Client: The target is the HTH-type transcriptional regulator SarZ.

Target sequence: MDQDYKTYMKLENQLCFKLYAASRMVTSTYTQFLKPLGLTYTQYIVFLVLWEKDGITVGQLCEKLYLDNGTITPIIKKMQSQGYLERVRSSNDDRIVIIYLTDEGKKLQEKVKDIPKLMNGCLELSDEKKVQLYDLLQDFLNSNDSKKNRRQL

Starting nanobody: QVQLVESGGGVVQPGRSLRLSCAASGFTASILWMGWYRQAPGKQRELVARIRTSSGRTNYADSVKGRFTISRDNSKNTMYLQMNSLKPEDTAVYYCAAKGLLFWSTELDHWGQGTQVTVSS

Here is the predicted structure of the unmutated complex.
């Protein structure tokens, strides 16, 4: 009876490890393309949010990225020091910080426009399996997000 | 390229039924979702029902749960919305929508032209 834990505690039986390993492989692949531009994967996903719509609060950014304030703030400070964005305190509430892209931050999107296609050449999964994976990951994220739901379709 | 064509709209009395159809063409096999949205005059477009192509799982707006049923016929690339117990507040233009896969990303939403549903005595 108590021996059952030794079986499911083997690494090969750990579903959580498969998620970790897959995530690491994906971010490592992005790093090949981002490092020559002086960017990390975490900076890249911040840019993805801001290229869609800047002028959002740090709190909104955290919600979209599934990251907390303590993780986001150093990333944003680094990006500001690189000249890609500005942090502006709200005139109505000093506790609210709003993020705007600079012209250089906006221009950077063109330099990385081919990354989605390059990723497709490096990571292999059939389109049918990608659709299944997308649905499963969306369900996982929705079920385990302790904050309000940001996915509205 | 990709085209979504709605049909089946019309004018009906409260409590009656309609069945909307959406014929899809130009799609590859890489569609993530198909769904129905609606827009009443002066209101924002809202999700009515969505179906995932991989699993067939459905989502419904609270206002239509138990009355509307979304389904899909893979053999004809057609999606349906069965609308029962229609109410005047269901009056809107109904849009067929789909979201596709491109590389490791989603592409832009594809929309039909819309079909009018009017529920009135």
């Amino acid at each position: 009876m108590d021996q059952d834990y030794k079986t499911y505690m083997k690494l090969e039986n750990q579903l959580c490890f498969k998620l970790y390993a897959a995530s690491r492989m994906v971010t490592s692949t992005y790093t090949q393309f981002l490092k020559p531009l002086g960017l990390t994967y975490t900076q890249y996903i911040v840019f993805l949010v801001l290229w869609e719509k800047d002028g959002i609060t740090v709190g909104q950014l955290c919600e979209k990225l599934y990251l907390d304030n303590g993780t986001i703030t150093p990333i944003i400070k680094k990006m500001q020091s690189q000249g890609y964005l500005e942090r502006v305190r709200s005139s109505n509430d000093d506790r609210i910080v709003i993020i705007y892209l600079t012209d250089e931050g906006k221009k950077l999107q063109e330099k990385v426009k081919d990354i989605p296609k390059l990723m497709n050449g490096c990571l292999e999964l059939s389109d049918e399996k990608k659709v299944q994976l997308y649905d499963l990951l969306q369900d996982f994220l929705n079920s385990n997000d302790s904050k309000k739901n940001r996915r509205q379709l | 390229q990709v085209q979504l064509v709605e049909s089946g709209g019309g004018v009906v009395q409260p409590g009656r039924s309609l069945r909307l159809s959406c014929a899809a063409s130009g799609f590859t096999a890489s569609i993530l979702w198909m769904g129905w949205y609606r827009q009443a005059p002066g209101k924002q477009r809202e999700l009515v029902a969505r179906i995932r192509t991989s699993s067939g799982r459905t989502n419904y707006a609270d206002s239509v749960k138990g009355r509307f049923t979304i389904s899909r016929d893979n053999s004809k690339n057609t999606m349906y919305l069965q609308m029962n117990s229609l109410k005047p507040e269901d009056t809107a233009v109904y849009y067929c929508a789909a979201k596709g896969l491109l590389f490791w990303s989603t592409e832009l939403d594809h929309w039909g032209q819309g079909t009018q549903v009017t529920v009135s005595s």

Consultant: All structures and binding effects here are computed predictions, not experimental measurements.

Client: Numbering each chain sequentially, the first round makes L32I and F103P in the binder. What happens?

Consultant: L32, in CDR1, rests on target V131 and Y134. F103, in CDR3, touches target K117 and N120, and its backbone hydrogen-bonds to K130. The modelled interaction gets weaker, and the variant has no reliable placement. Proline lacks a backbone NH and might disrupt that bond, though either substitution could be responsible.

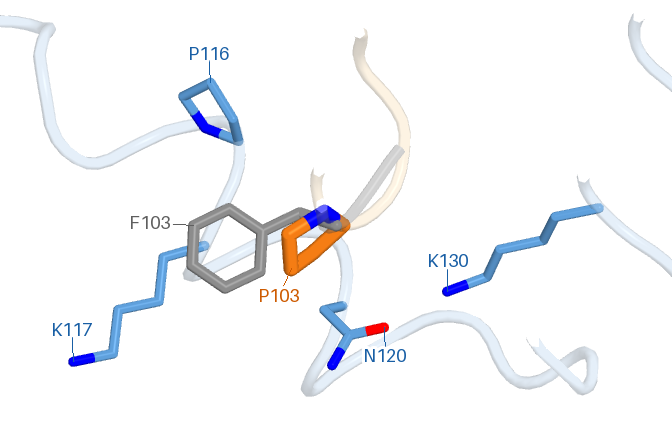
F103P near target K117, N120 and K130, with the old side chain gray, the new one orange and target residues blue. Only one of the repeated predictions is pictured each time, with dashes for its possible hydrogen bonds; some don't hold up in repeat predictions, and the text doesn't count them.

Client: What about R52T, S54Q, R57L and F103G?

Consultant: In CDR2, both arginines form salt bridges with target D139, while S54 touches Q132 and hydrogen-bonds to D135. F103 lies against target K117 and N120. Predicted strength is about the same, so the starting design stays. The bridges and ring contacts go, but Q54 meets target V131, Q132 and D135, and binder Q54 and S55 make backbone hydrogen bonds to D135. These gains may offset the losses.

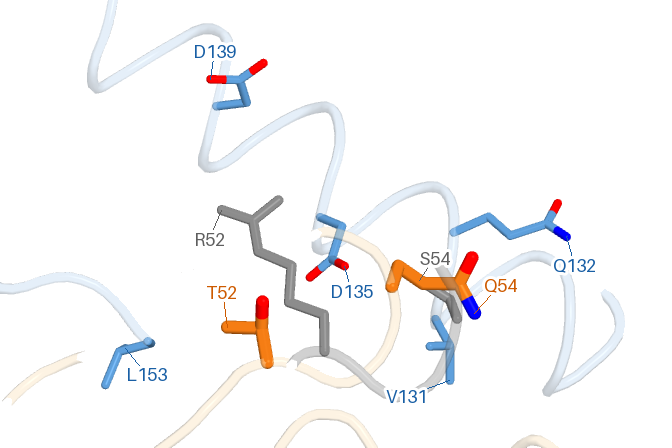
S54Q and R52T with target V131, Q132, D135 and D139.

Client: And L101D alone?

Consultant: L101, in CDR3, sits against target D127 and K130. The modelled interaction becomes far weaker, with no dependable binding position. Aspartate probably removes useful nonpolar packing while bringing a negative charge close to target D127.

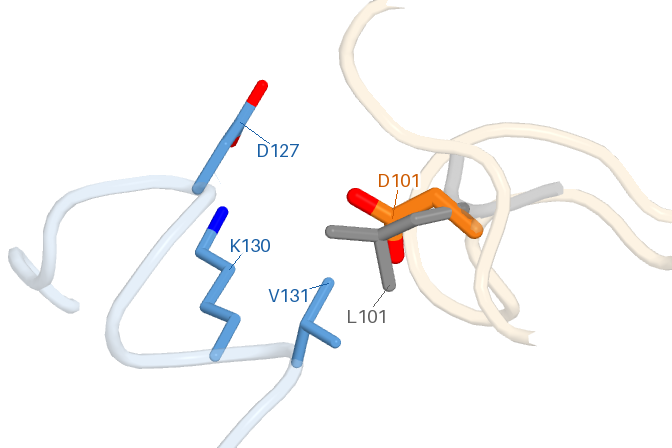
L101D overlaid on the earlier pose, with target D127, K130 and V131.

Client: How do R50N and W104I fare?

Consultant: R50, in CDR2, only grazes target L153. W104, in CDR3, nestles among target M119, N120, L123, L125 and K130 and hydrogen-bonds to the L123 backbone. The pair weakens the modelled interaction and leaves the docking uncertain. Losing the broad ring and its hydrogen bond is the likelier cause, but it is not tested separately.

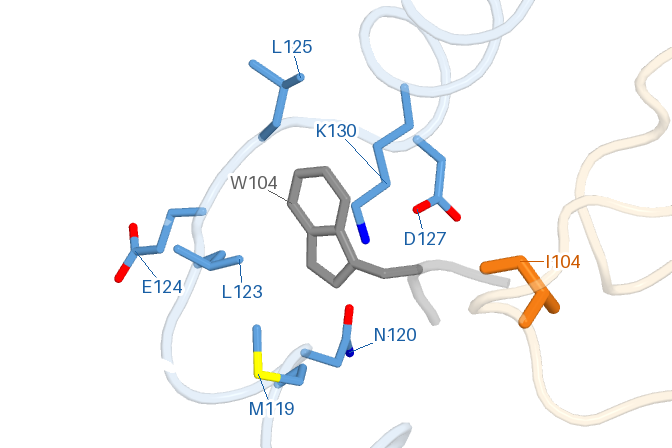
W104I overlaid on the earlier pose, with target M119, N120, L123, L125 and K130.

Client: What does T106L do?

Consultant: T106, in CDR3, leans on target Y134. The modelled interaction gets stronger, and this becomes the running best. Leucine has the same partner, and its larger nonpolar surface probably suits the aromatic ring better than threonine with its hydroxyl.

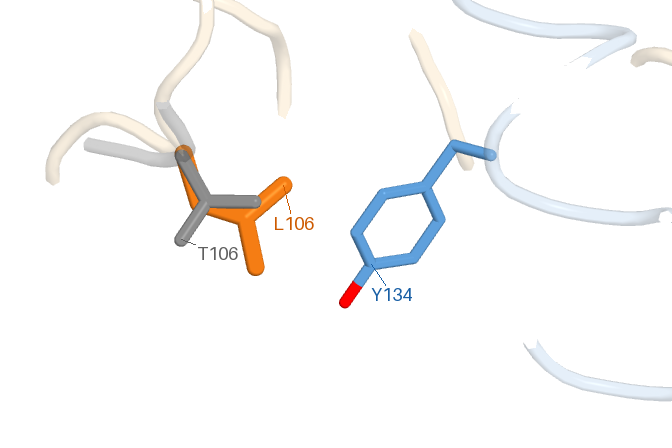
T106L beside target Y134.

Client: Next come T28V and F103G.

Consultant: T28, in CDR1, has no lasting target contact, while F103 now touches target P116, K117 and N120. The modelled interaction holds about level, and neither substitution is kept. V28 stays off the target. G103 retains the backbone bond to target K130, and binder W104 gains one to N120, perhaps compensating for the missing ring.

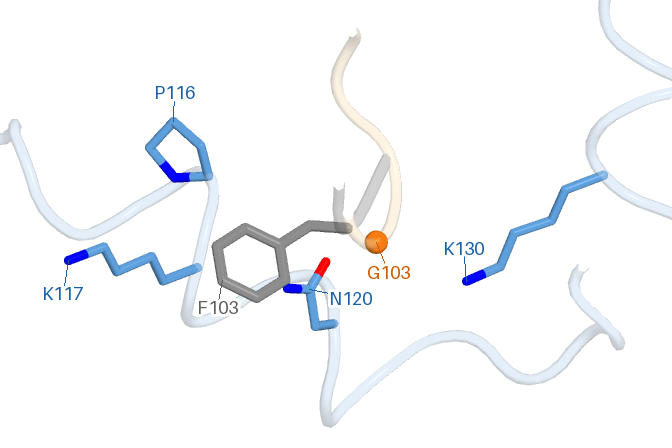
F103G with target P116, K117, N120 and K130.

Client: And F103G paired with S54A?

Consultant: S54 touches target Q132 and hydrogen-bonds to D135, and F103 again covers P116, K117 and N120. This round strengthens the modelled interaction, so both substitutions join the running best. A54 fits against target V131, Q132 and D135, and G103 keeps the K130 bond. Binder S55 and W104 gain backbone bonds to D135 and N120, respectively. Since the previous pairing with F103G changes little, alanine's close fit against the helix is the likelier source of the gain.

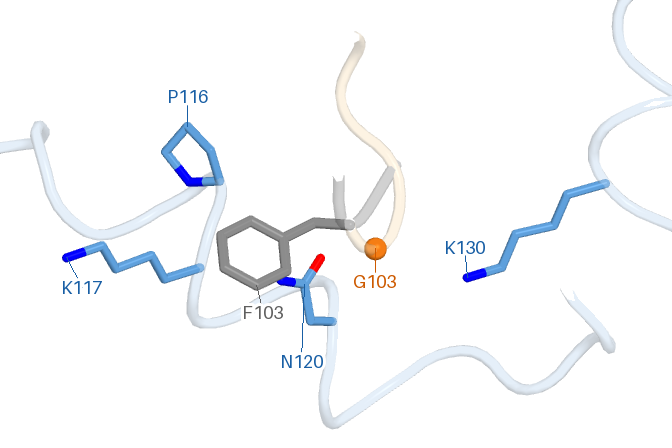
F103G beside target P116, K117, N120 and K130.

Client: What if G103F comes with L108P?

Consultant: G103 has its backbone bond to target K130, and L108, also in CDR3, makes no regular target contact. The modelled interaction is much weaker, and no trustworthy pose emerges. Earlier designs accommodate phenylalanine here, so distortion of the loop by proline is plausible, though unproven.

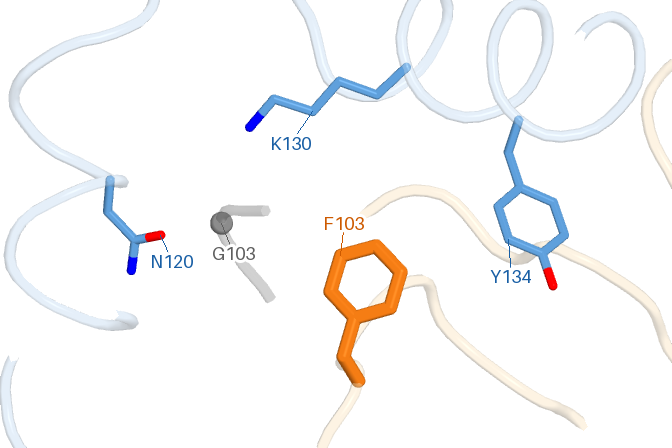
G103F overlaid on the earlier pose, with target N120, K130 and Y134.

Client: How about S30R, G100L, L102G and G103F?

Consultant: S30, in CDR1, touches target D127. In CDR3, G100 has no stable partner, L102 brushes target N120, and G103 bonds to K130. The result is a far weaker modelled interaction. R30 gains a salt bridge to D127 and F103 regains its ring contacts, while L100 and G102 stay off the target. However, the backbone bonds from binder positions 55, 103 and 104 disappear. Those losses may outweigh the gains, but no single substitution can be blamed.

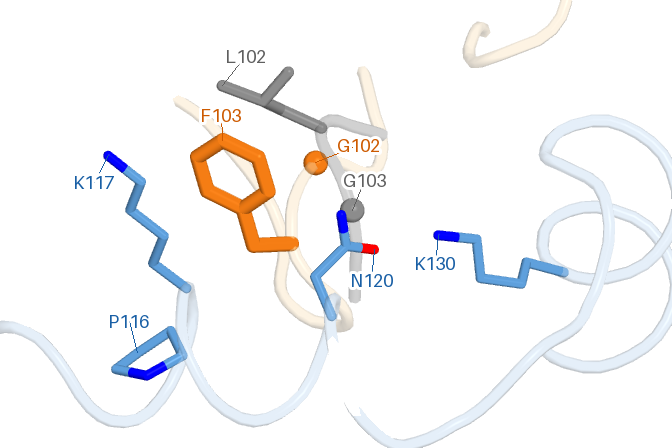
G103F and L102G with target P116, K117, N120 and K130.

Client: What comes of A29S and D109I?

Consultant: A29, in CDR1, skims target D127, E128 and V131, and D109, in CDR3, has no persistent contact. The modelled interaction weakens. Neither new residue engages the target, so the contacts offer little explanation.

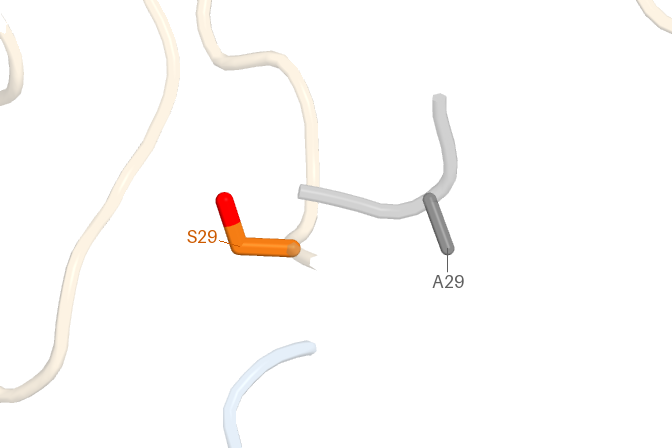
A29S with the old binder overlaid on the new pose and no target residue close enough to draw.

Client: And T28V, R57K, K99Q and D109I together?

Consultant: Of these binder residues, only R57 consistently meets the target, through its salt bridge to D139. The modelled interaction grows stronger, and all four enter the running best. K57 preserves the bridge, Q99 in CDR3 just reaches target L153, and V28 and I109 remain uninvolved. Binder R52 gains a hydrogen bond to the backbone of target D135, while S55 loses its backbone bond to that residue. These small shifts do not reveal which substitution helps.

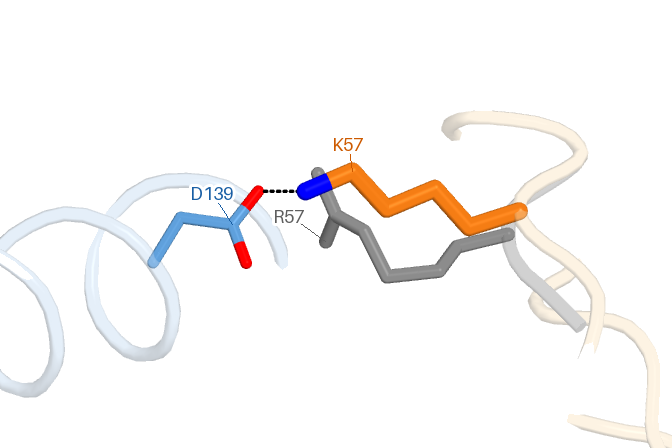
R57K beside target D139.

Client: What does G100L do by itself?

Consultant: G100 still has no regular target contact. The modelled interaction is essentially unchanged, so glycine stays. Leucine finds no partner either, and small gains and losses elsewhere appear to cancel.

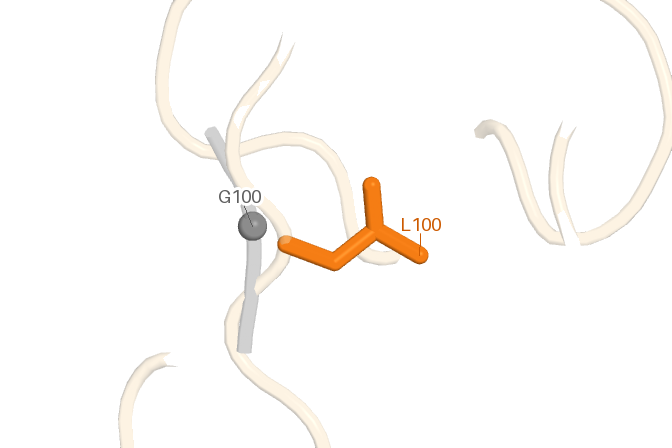
G100L, with no target residue close enough to draw.

Client: What about G103E and L106Y?

Consultant: G103 bonds through its backbone to target K130, and L106 rests on Y134. The modelled interaction gets far weaker, and the binder cannot be placed with confidence. Two larger side chains flanking binder W104 might crowd the loop, but their effects cannot be separated.

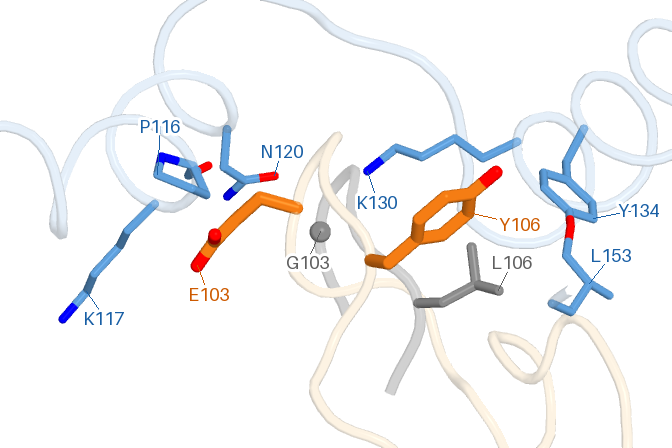
G103E and L106Y with target P116, N120, K130 and Y134.

Client: And A54R?

Consultant: A54 lies against target V131, Q132 and D135. With arginine, the modelled interaction is weaker. R54 keeps only the V131 contact, and binder R52 loses its bond to the D135 backbone. Arginine seems to fit poorly despite the nearby acidic residues. Size alone may not explain it, since glutamine is accommodated in an earlier combination.

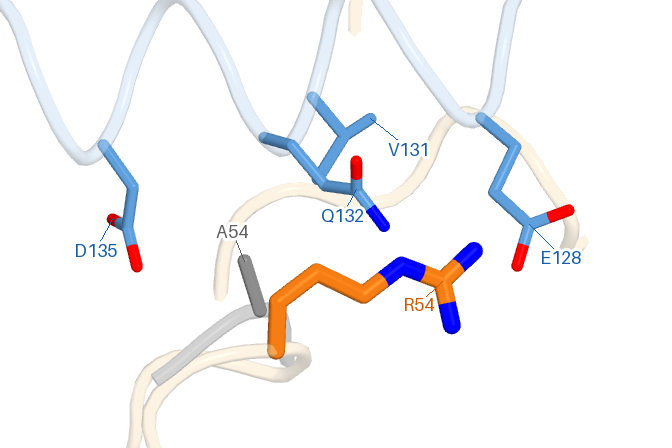
A54R with target E128, V131, Q132 and D135.

Client: How do S105V and L106V turn out?

Consultant: S105, in CDR3, lightly touches target P116, and L106 sits on Y134. The modelled interaction comes out stronger, making this the running best. Both valines keep those partners, while binder W104 gains contact with target M119 and A54 loses V131. Branched valines may steady the loop around the tryptophan, though neither can take the credit alone.

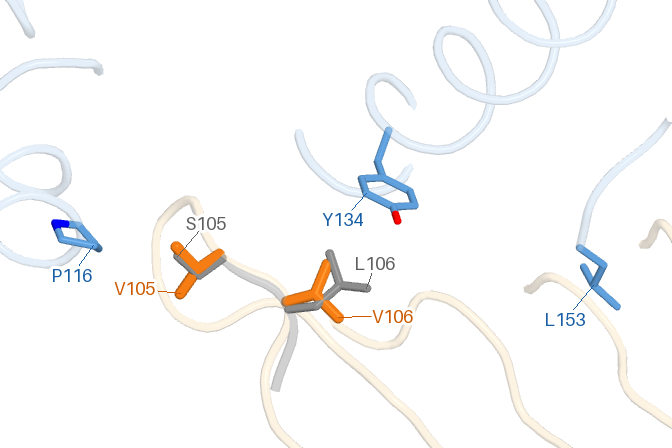
L106V and S105V with target P116, Y134 and L153.

Client: Which design is best overall?

Consultant: That one, carrying T28V, S54A, R57K, K99Q, F103G, S105V, T106V and D109I. Its modelled interaction is far stronger than the starting design's, and its interface is predicted with confidence.

Final sequence: QVQLVESGGGVVQPGRSLRLSCAASGFVASILWMGWYRQAPGKQRELVARIRTASGKTNYADSVKGRFTISRDNSKNTMYLQMNSLKPEDTAVYYCAAQGLLGWVVELIHWGQGTQVTVSS

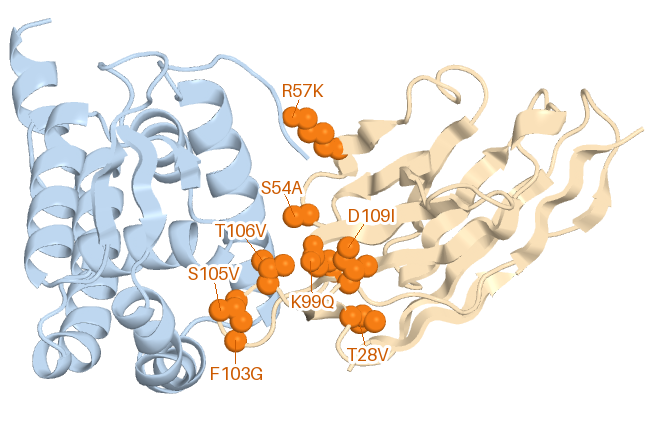
The final complex, with the target pale blue, the binder pale orange and side chains that differ from the start as orange spheres.

Client: So what does this target want from a binder?

Consultant: The predictions favor a nonpolar center. Binder W104 covers target M119, L123, L125 and K130, L101 meets K130 and V131, and L32 meets V131 and Y134. An aliphatic residue at binder position 106, leucine or valine, also suits Y134. Glycine suffices at 103, where the backbone supplies the bond to target K130.

In CDR2, they favor alanine at 54 against the target helix, with S55 bonding to target D135. Positive residues at 52 and 57 complement target D135 and D139, although one combination does without them at little predicted cost.

They argue most directly against aspartate at binder position 101 and arginine at 54. On evidence from combined substitutions only, they also discourage replacing W104, putting proline at 103 or 108, and pairing glutamate at 103 with tyrosine at 106.